Side-chain swaps in an antibody against a DUF177 protein

The target was a DUF177 domain-containing protein from Acholeplasmataceae, possibly a single domain of it: MKWSLQQLKKFNNEVHEFSYEPNLKARTLETHDILDIKSLHVEGTLKEISFNRFEVLFTITGILVLEDAVTLEEIDYPVDLECEEICDTQMNADEDIYFIEKNTLDLDELVWINIILHKPMRVSNSD

The starting binder was an antibody Fv: VH: QVQLVQSGAEVKKPGASVKVSCKASGYSITDFDIHWVRQAPGQRLEWMGWILHGFSGTKYSQKFQGRVTITRDTSASTAYMELSSLRSEDTAVYYCAGSGDDEEPFGYLLYWGQGTLVTVSS VL: DIQMTQSPSTLSASVGDRVTITCRASQSVELFTAWYQQKPGKAPKLLIYDADKLQSGVPSRFSGSGSGTEFTLTISSLQPDDFATYYCQQEYDSQVTFGQGTKVEIK

Predicted starting complex, target first:
């Protein structure tokens, strides 16, 4: 799921709802511990809050398949994340923002980043 | 390569409805915004509405609000435009058009269907 | 709705001429404009987007400029393939609008 800056500008200051089911299975190859993704569902809202600056509020629900840190077996790990991302066409080192590169907001990337940041570093059924 | 292929020409009577299809190939219709634009003989291009990927809503031209319905069928990779309560003034070529999702010019009308002539005559 | 007004409506020109077409928006549309070329019986073809960016495969004799309310399309040296009708478009708001068109005819 991606949107151009021009598409986003058409919403003006209105709040817009979205939902989709990202396919991020191929991205698991970038990790050591996420073995598969059984399901993901994303829903949220988007709003332009100032010139070329967007607030994206979303929830990520689904099931990750993680590796047990002790046994090395598969664990079905439920996710239910509430996320906020501020997206801007200008970088600001003093703010925690997503840089809109090449006039494109990549929602799959926002979702992936939030999964990586919020998943546990280690899981085990035997802890 | 992206191609938009529209349904064939239609002849309608006043008061009827018409539904024009636009099938996308080389691209997923769920990742593809679709605009509908018409052109009456010798007249300007008129935007009718659009459907943006990912969002639940459509946007329609104020001129056509209440008479136009834009839908998509993801399983058929096809978008539809239905215009009701046809009048002789609705005689035009109807185009579907869209942009790429990953490449410039993202968000502008890059890909166009071949057009569908709809003739409304008594 | 944002009205897009083109000038002139019809233009007669010879091969080699410099051609300039203007488009005025009834309110600021920032840079969110495009220019299209249309030949009889054919769908429009995108030439310029974001006011001044040339679409891939469009000859470099085409250029766009402007911002806010006034935009121009320029053909630096008119060629036989350029006799067509040209439309400006805004995509600034949710009500997309086109100019009335400019027909470029052979003199």
């Amino acid at each position: 799921m991606k949107w151009s800056l021009q598409q986003l500008k058409k919403f003006n200051n209105e709040v817009h709802e979205f939902s989709y089911e990202p396919n991020l299975k191929a991205r698991t190859l970038e990790t050591h511990d996420i073995l598969d993704i059984k399901s993901l569902h994303v829903e949220g809202t988007l709003k332009e809050i100032s010139f070329n600056r967007f607030e994206v509020l979303f929830t990520i629900t689904g099931i990750l398949v993680l590796e047990d840190a002790v046994t090395l077996e598969e664990i079905d790990y439920p996710v239910d994340l509430e996320c906020e991302e501020i997206c801007d066409t200008q970088m600001n080192a003093d703010e925690d923002i997503y840089f809109i590169e090449k006039n494109t907001l990549d929602l799959d990337e926002l979702v992936w980043i939030n999964i990586i940041l919020h998943k546990p570093m280690r899981v085990s059924n035997s802890d | 390569q992206v191609q938009l292929v529209q349904s064939g020409a239609e002849v309608k009577k006043p008061g009827a409805s018409v539904k024009v299809s636009c099938k996308a190939s080389g691209y997923s219709i769920t990742d593809f915004d679709i605009h509908w634009v018409r052109q009456a003989p010798g007249q300007r291009l008129e935007w009718m509405g659009w459907i943006l990927h990912g969002f639940s809503g459509t946007k329609y031209s104020q001129k056509f609000q209440g008479r136009v319905t834009i839908t998509r069928d993801t399983s058929a990779s096809t978008a539809y435009m239905e215009l009701s309560s046809l009048r002789s003034e609705d005689t035009a070529v109807y185009y579907c058009a869209g942009s790429g999702d990953d490449e410039e010019p993202f968000g502008y009308l890059l890909y166009w269907g071949q057009g569908t002539l709809v003739t409304v005559s008594s | 709705d944002i009205q897009m007004t083109q000038s002139p409506s019809t233009l007669s020109a010879s091969v080699g001429d410099r051609v300039t077409i203007t488009c005025r928006a009834s309110q600021s549309v920032e840079l969110f404009t495009a220019w299209y070329q249309q030949k009889p019986g054919k769908a429009p073809k995108l030439l310029i987007y974001d006011a001044d960016k040339l679409q891939s495969g469009v000859p470099s004799r085409f250029s766009g400029s402007g911002s806010g309310t006034e935009f121009t399309l320029t053909i630096s040296s008119l060629q036989p393939d350029d006799f067509a009708t040209y439309y400006c478009q805004q995509e600034y708001d949710s009500q997309v609008t086109f100019g009335q068109g400019t027909k470029v005819e052979i003199k």

The site ran from the target's M1 through a strand (K2 to S4) and a helix bearing Q6, Q7, K10 and F11, to a second strand around H16 and F18. Heavy-chain CDR-H2 covered the aromatic residues, CDR-H3 lay by the first strand, and the light chain met Q6 and K10. Numbering is sequential along each chain, and residues without a heavy-chain or light-chain label are the target's. All structures and effects on binding here came from prediction, not laboratory measurement. Each trial was compared with the parent, the best design up to that point.

Trial 1, heavy-chain G107D in CDR-H3, was expected to enhance affinity. Glycine had only grazed S4, Q6, Q7 and K10, whereas aspartate hydrogen-bonded to S4 and rested against Q6. A short carboxylate is a good partner for a serine hydroxyl, which probably helped. Backbone hydrogen bonds also appeared from heavy-chain S56 to E17 and from light-chain Y92 to Q6. This design became the parent.

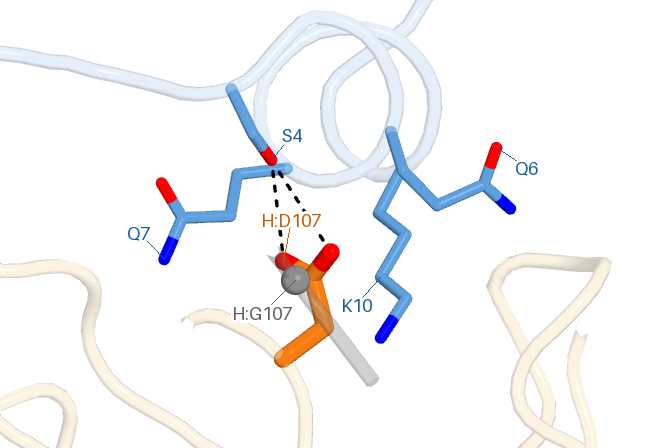
Heavy-chain G107D beside S4, Q6, Q7 and K10, with the old side chain gray, the new one orange and target residues blue. Only one of the repeated predictions is pictured each time, with dashes for its possible hydrogen bonds; the text goes by what most predictions agree on, which may be fewer bonds.

In trial 2, the calculation disfavored heavy-chain F106W, also in CDR-H3. Phenylalanine had touched S4 and made a backbone hydrogen bond to Q7. Tryptophan spread across K2, W3, S4 and T104 but lost that bond. Its wider reach brought no benefit, perhaps because the larger ring fitted the loop poorly, and the swap was dropped.

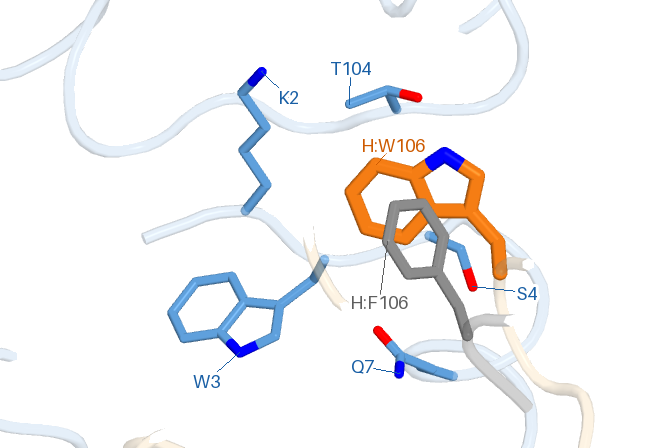
Heavy-chain F106W with K2, W3, S4, Q7 and T104.

Trial 3 combined heavy-chain D31Y with light-chain F32Y and was predicted to be helpful. Heavy-chain position 31, in CDR-H1, had no lasting target contact either way, and the light-chain ring in CDR-L1 lay against Q6 with or without its hydroxyl. Heavy-chain K59 even lost its salt bridge to E14. The contacts did not explain the gain, but both swaps were carried forward.

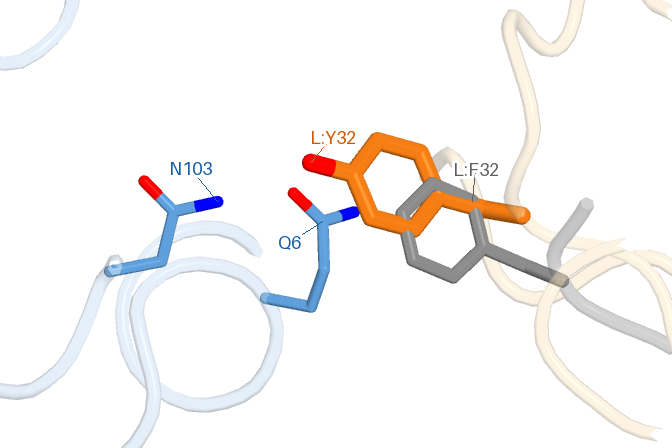
Light-chain F32Y near Q6 and N103.

Trial 4, heavy-chain P105S/D107Y, was expected to reduce affinity sharply. Proline had sat against K2 and W3, and serine made no steady contact in its place. Tyrosine preserved the hydrogen bond to S4 and the contact with Q6. Losing proline's surface and rigidity may have loosened CDR-H3, or tyrosine may have been too bulky; the trial could not separate the two. The parent stayed.

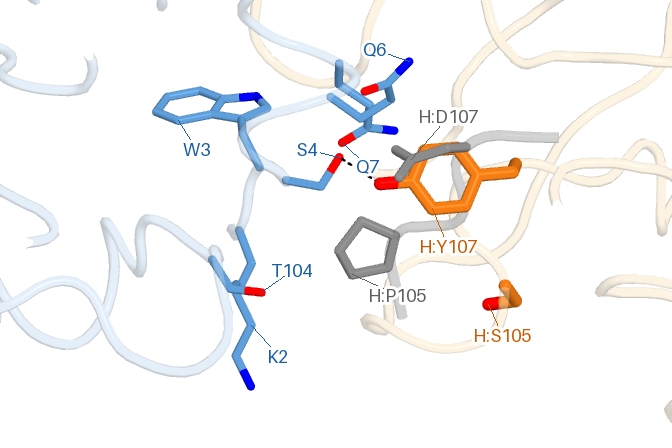
Heavy-chain P105S/D107Y among K2, W3, S4, Q6, Q7 and T104.

Trial 5 paired heavy-chain D33S with light-chain S94T, a combination predicted to be harmless. In CDR-H1, serine gave up aspartate's hydrogen bond to Q7, and in CDR-L3, threonine only brushed K10, which the original serine had lain against. Either these contacts were worth little or new ones compensated, such as heavy-chain Y31 against M1. Neither swap was kept.

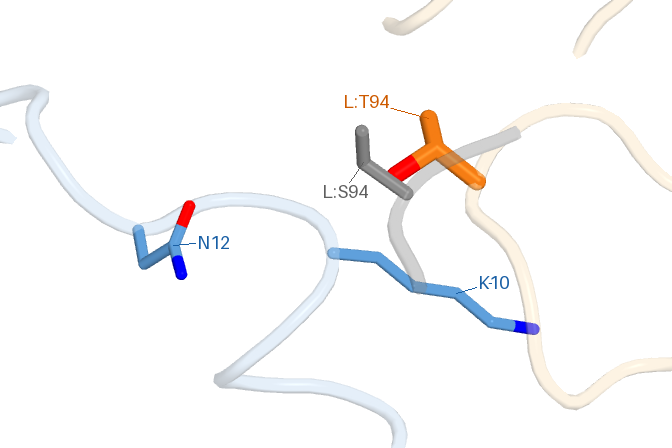
Light-chain S94T beside K10 and N12.

The calculation disfavored trial 6, heavy-chain W50V/F55M, which removed two aromatic rings from CDR-H2. Valine still reached K10 but lost tryptophan's contact with Q7. Methionine retained W3, F11, H16 and L46 but let go of E17 and F18. Broad, flat side chains probably covered this ring-rich patch better, although the cost could not be assigned to one swap. The pair was discarded.

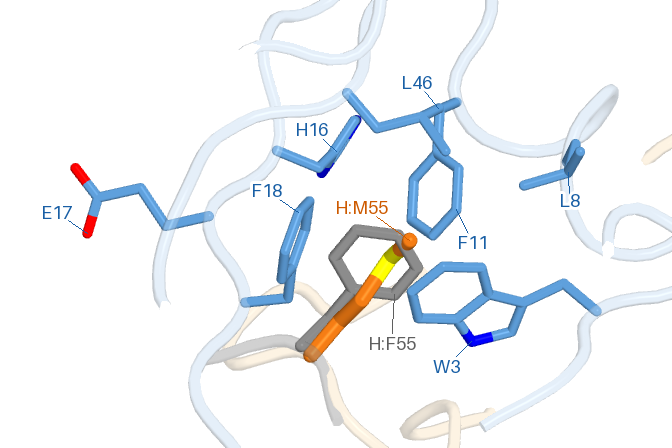
Heavy-chain F55M with W3, L8, F11, H16, E17, F18 and L46.

Trial 7, heavy-chain H53P in CDR-H2, left predicted affinity about the same. Proline kept the contact with M1 and the backbone hydrogen bond to W3, but lacked histidine's packing against W3 and its bond to the K2 backbone. A new salt bridge from heavy-chain E104 to K2 may have offset the losses. Histidine remained in the parent.

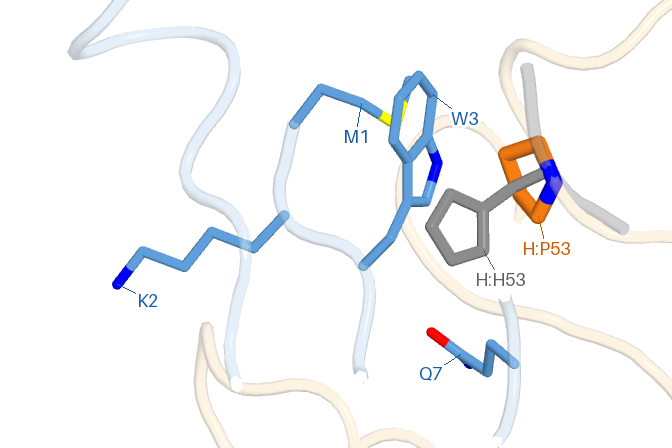
Heavy-chain H53P next to M1, K2, W3 and Q7.

In trial 8, light-chain Y32I/E91N was predicted to be harmless. Isoleucine leaned on Q6 as tyrosine had. In CDR-L3, asparagine replaced the salt bridge to K10 with a hydrogen bond, and light-chain positions 91 and 92 both lost their backbone bonds to Q6. A neutral polar partner apparently sufficed for the lysine, but the parent was unchanged.

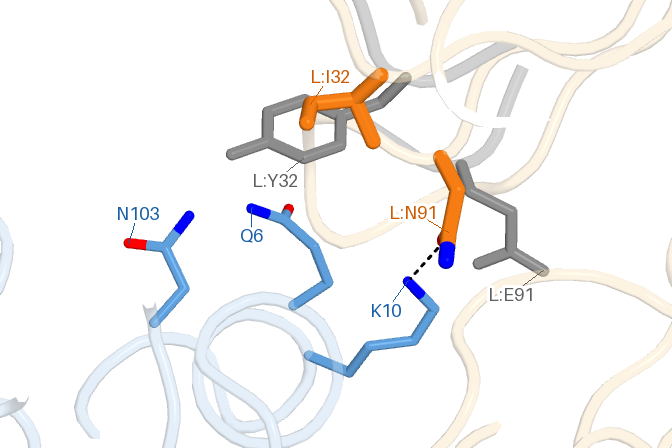
Light-chain Y32I/E91N around Q6, K10 and N103.

The calculation was also indifferent to trial 9, heavy-chain F106L. In this parent, phenylalanine scarcely reached Q7, while leucine touched S4 and made a backbone hydrogen bond to Q7. Elsewhere, heavy-chain Y31 gained contacts and heavy-chain D33 lost its bond to Q7. The position seemed not to need a ring, though leucine was not adopted.

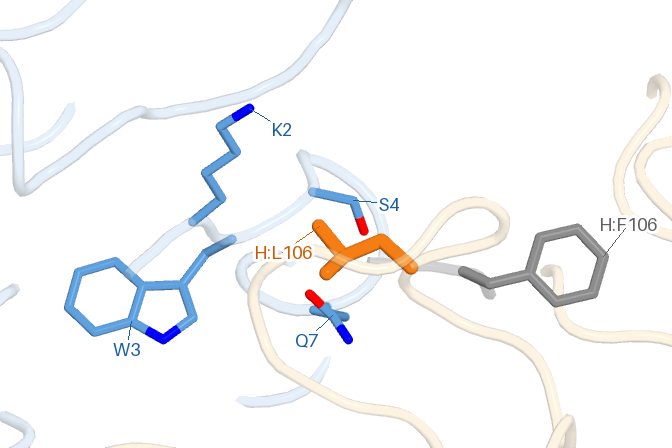
Heavy-chain F106L with K2, W3, S4 and Q7.

Trial 10, heavy-chain L52R with light-chain S94N, was predicted to be very harmful. Leucine in CDR-H2 had nestled among W3, Q7 and F11. Arginine lost W3 and brought a positive charge close to K10. Asparagine stayed against K10 and added a hydrogen bond to N12. Charge repulsion and lost hydrophobic contact were the likeliest causes, though arginine was never tested alone. Both swaps were dropped.

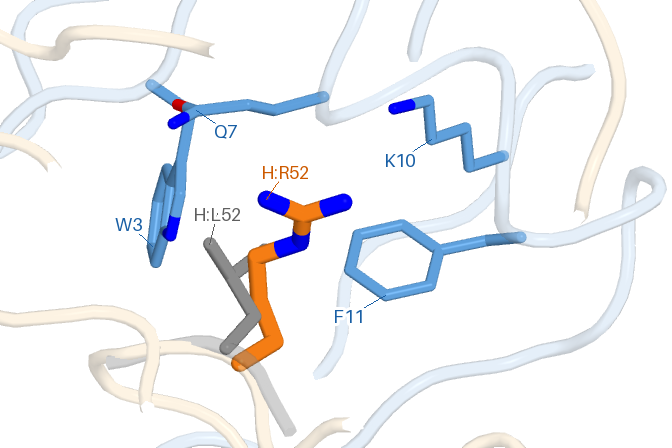
Heavy-chain L52R facing W3, Q7, K10 and F11.

Heavy-chain D107S, in trial 11, was expected to reduce affinity. Serine lost both the hydrogen bond to S4 and the contact with Q6, keeping only a faint touch on Q7. Like the original glycine, it was probably too short to engage them, so aspartate stayed.

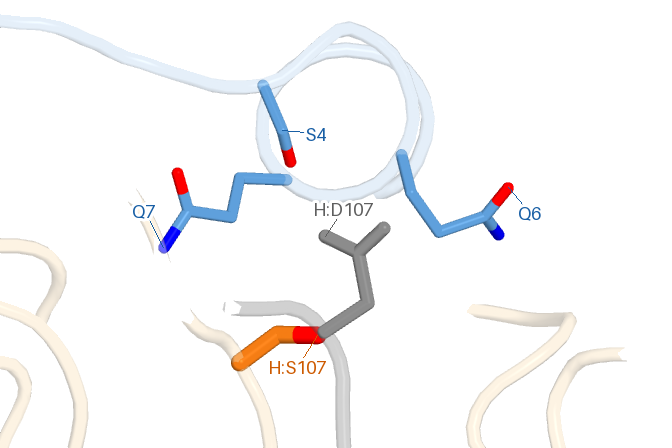
Heavy-chain D107S beside S4, Q6 and Q7.

Trial 12, heavy-chain D102P/F106W in CDR-H3, was disfavored by the calculation. Aspartate had contacted M1 and formed a backbone-to-backbone hydrogen bond with K2; proline, which has no amide hydrogen, did neither. Tryptophan gained a backbone bond to Q7. The K2 bond had also vanished in harmless trials, and tryptophan had already been disfavored alone, so proline was not necessarily responsible. The parent stood.

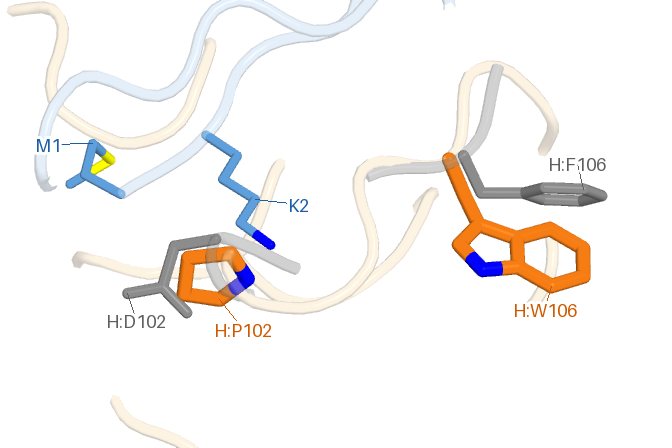
Heavy-chain D102P/F106W with M1 and K2.

Trial 13, heavy-chain S56L in CDR-H2, was predicted to be harmless. Leucine preserved the backbone pairing with E17 and added contacts with E17 and F18. The extra surface earned nothing, suggesting that this position worked mainly through its backbone, and serine was retained.

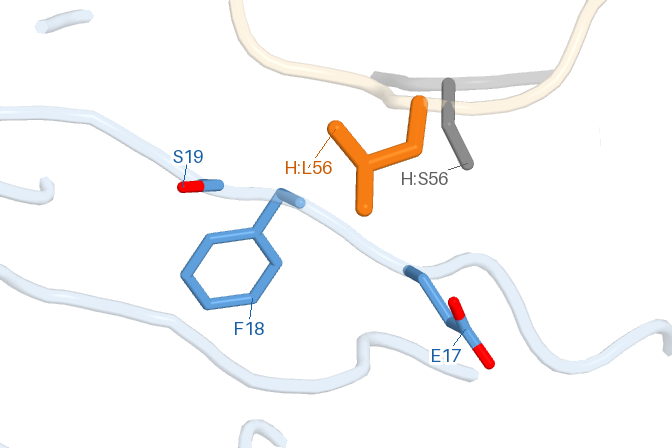
Heavy-chain S56L along E17, F18 and S19.

Trial 14 joined heavy-chain G57S to light-chain V96P and was expected to enhance affinity. Glycine in CDR-H2 had made no steady contact, whereas serine hydrogen-bonded to H16. In CDR-L3, valine's slight touch on K10 disappeared with proline. The new bond may have helped, and proline may have stiffened its loop, but neither was isolated. Both entered the parent, even though heavy-chain D33 lost its bond to Q7.

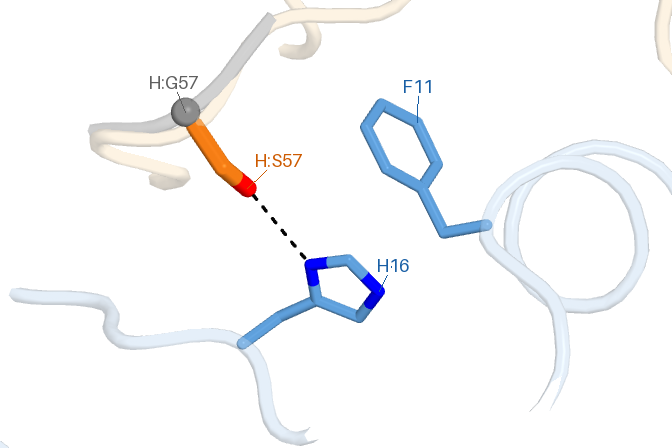
Heavy-chain G57S near F11 and H16.

Trial 15, heavy-chain H53P with light-chain Y92D, was predicted to be harmful. Proline again lost histidine's packing against W3 and its bond to K2, while aspartate lost tyrosine's backbone bond to Q6. Proline alone had been neutral in an earlier parent, which cast suspicion on aspartate or the combination. The Q6 bond had been lost without cost in trial 8, so the cause remained uncertain, and the pair was dropped.

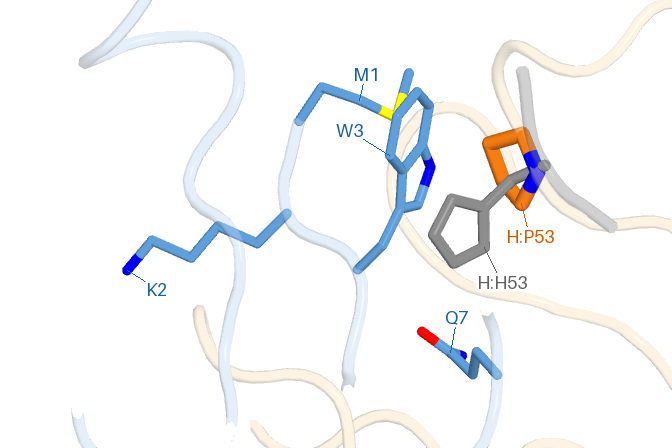
Heavy-chain H53P with M1, K2, W3 and Q7.

The best design overall came from trial 14 and carried heavy-chain D31Y/G57S/G107D and light-chain F32Y/V96P. The calculation strongly favored it over the start and modelled its interface confidently.

Its sequence was: VH: QVQLVQSGAEVKKPGASVKVSCKASGYSITYFDIHWVRQAPGQRLEWMGWILHGFSSTKYSQKFQGRVTITRDTSASTAYMELSSLRSEDTAVYYCAGSGDDEEPFDYLLYWGQGTLVTVSS VL: DIQMTQSPSTLSASVGDRVTITCRASQSVELYTAWYQQKPGKAPKLLIYDADKLQSGVPSRFSGSGSGTEFTLTISSLQPDDFATYYCQQEYDSQPTFGQGTKVEIK

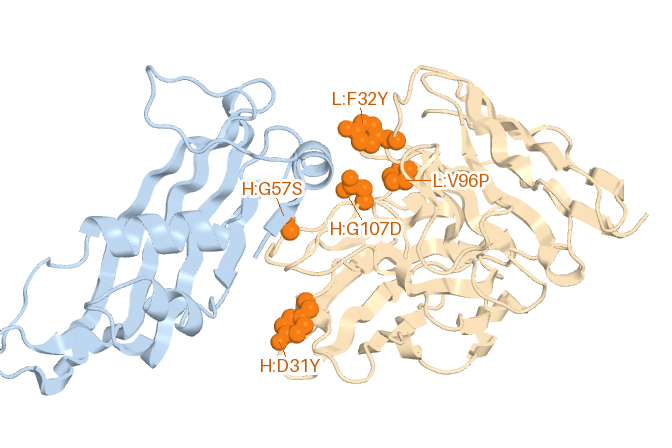
The final complex, with the target pale blue, the binder pale orange and side chains that differ from the start as orange spheres.

For this target, the predictions favored hydrophobic cover over W3, F11 and F18, supplied by heavy-chain W50, L52 and F55, with backbone pairing from heavy-chain G54 and S56 to S19 and E17. At the first strand, they favored aspartate at heavy-chain 107 to reach S4, the best-isolated gain, together with heavy-chain P105 against K2 and W3. Serine at heavy-chain 57 to meet H16 was favored alongside light-chain P96. The light chain appeared more flexible in its needs, accepting a ring or branched side chain at 32 by Q6 and an acid or amide at 91 by K10.

The predictions argued against tryptophan at heavy-chain 106 and glycine or serine at heavy-chain 107. On the weaker evidence of paired swaps, they also discouraged a positive charge at heavy-chain 52 near K10, removal of the CDR-H2 rings at heavy-chain 50 and 55, heavy-chain P105S/D107Y, and aspartate at light-chain 92.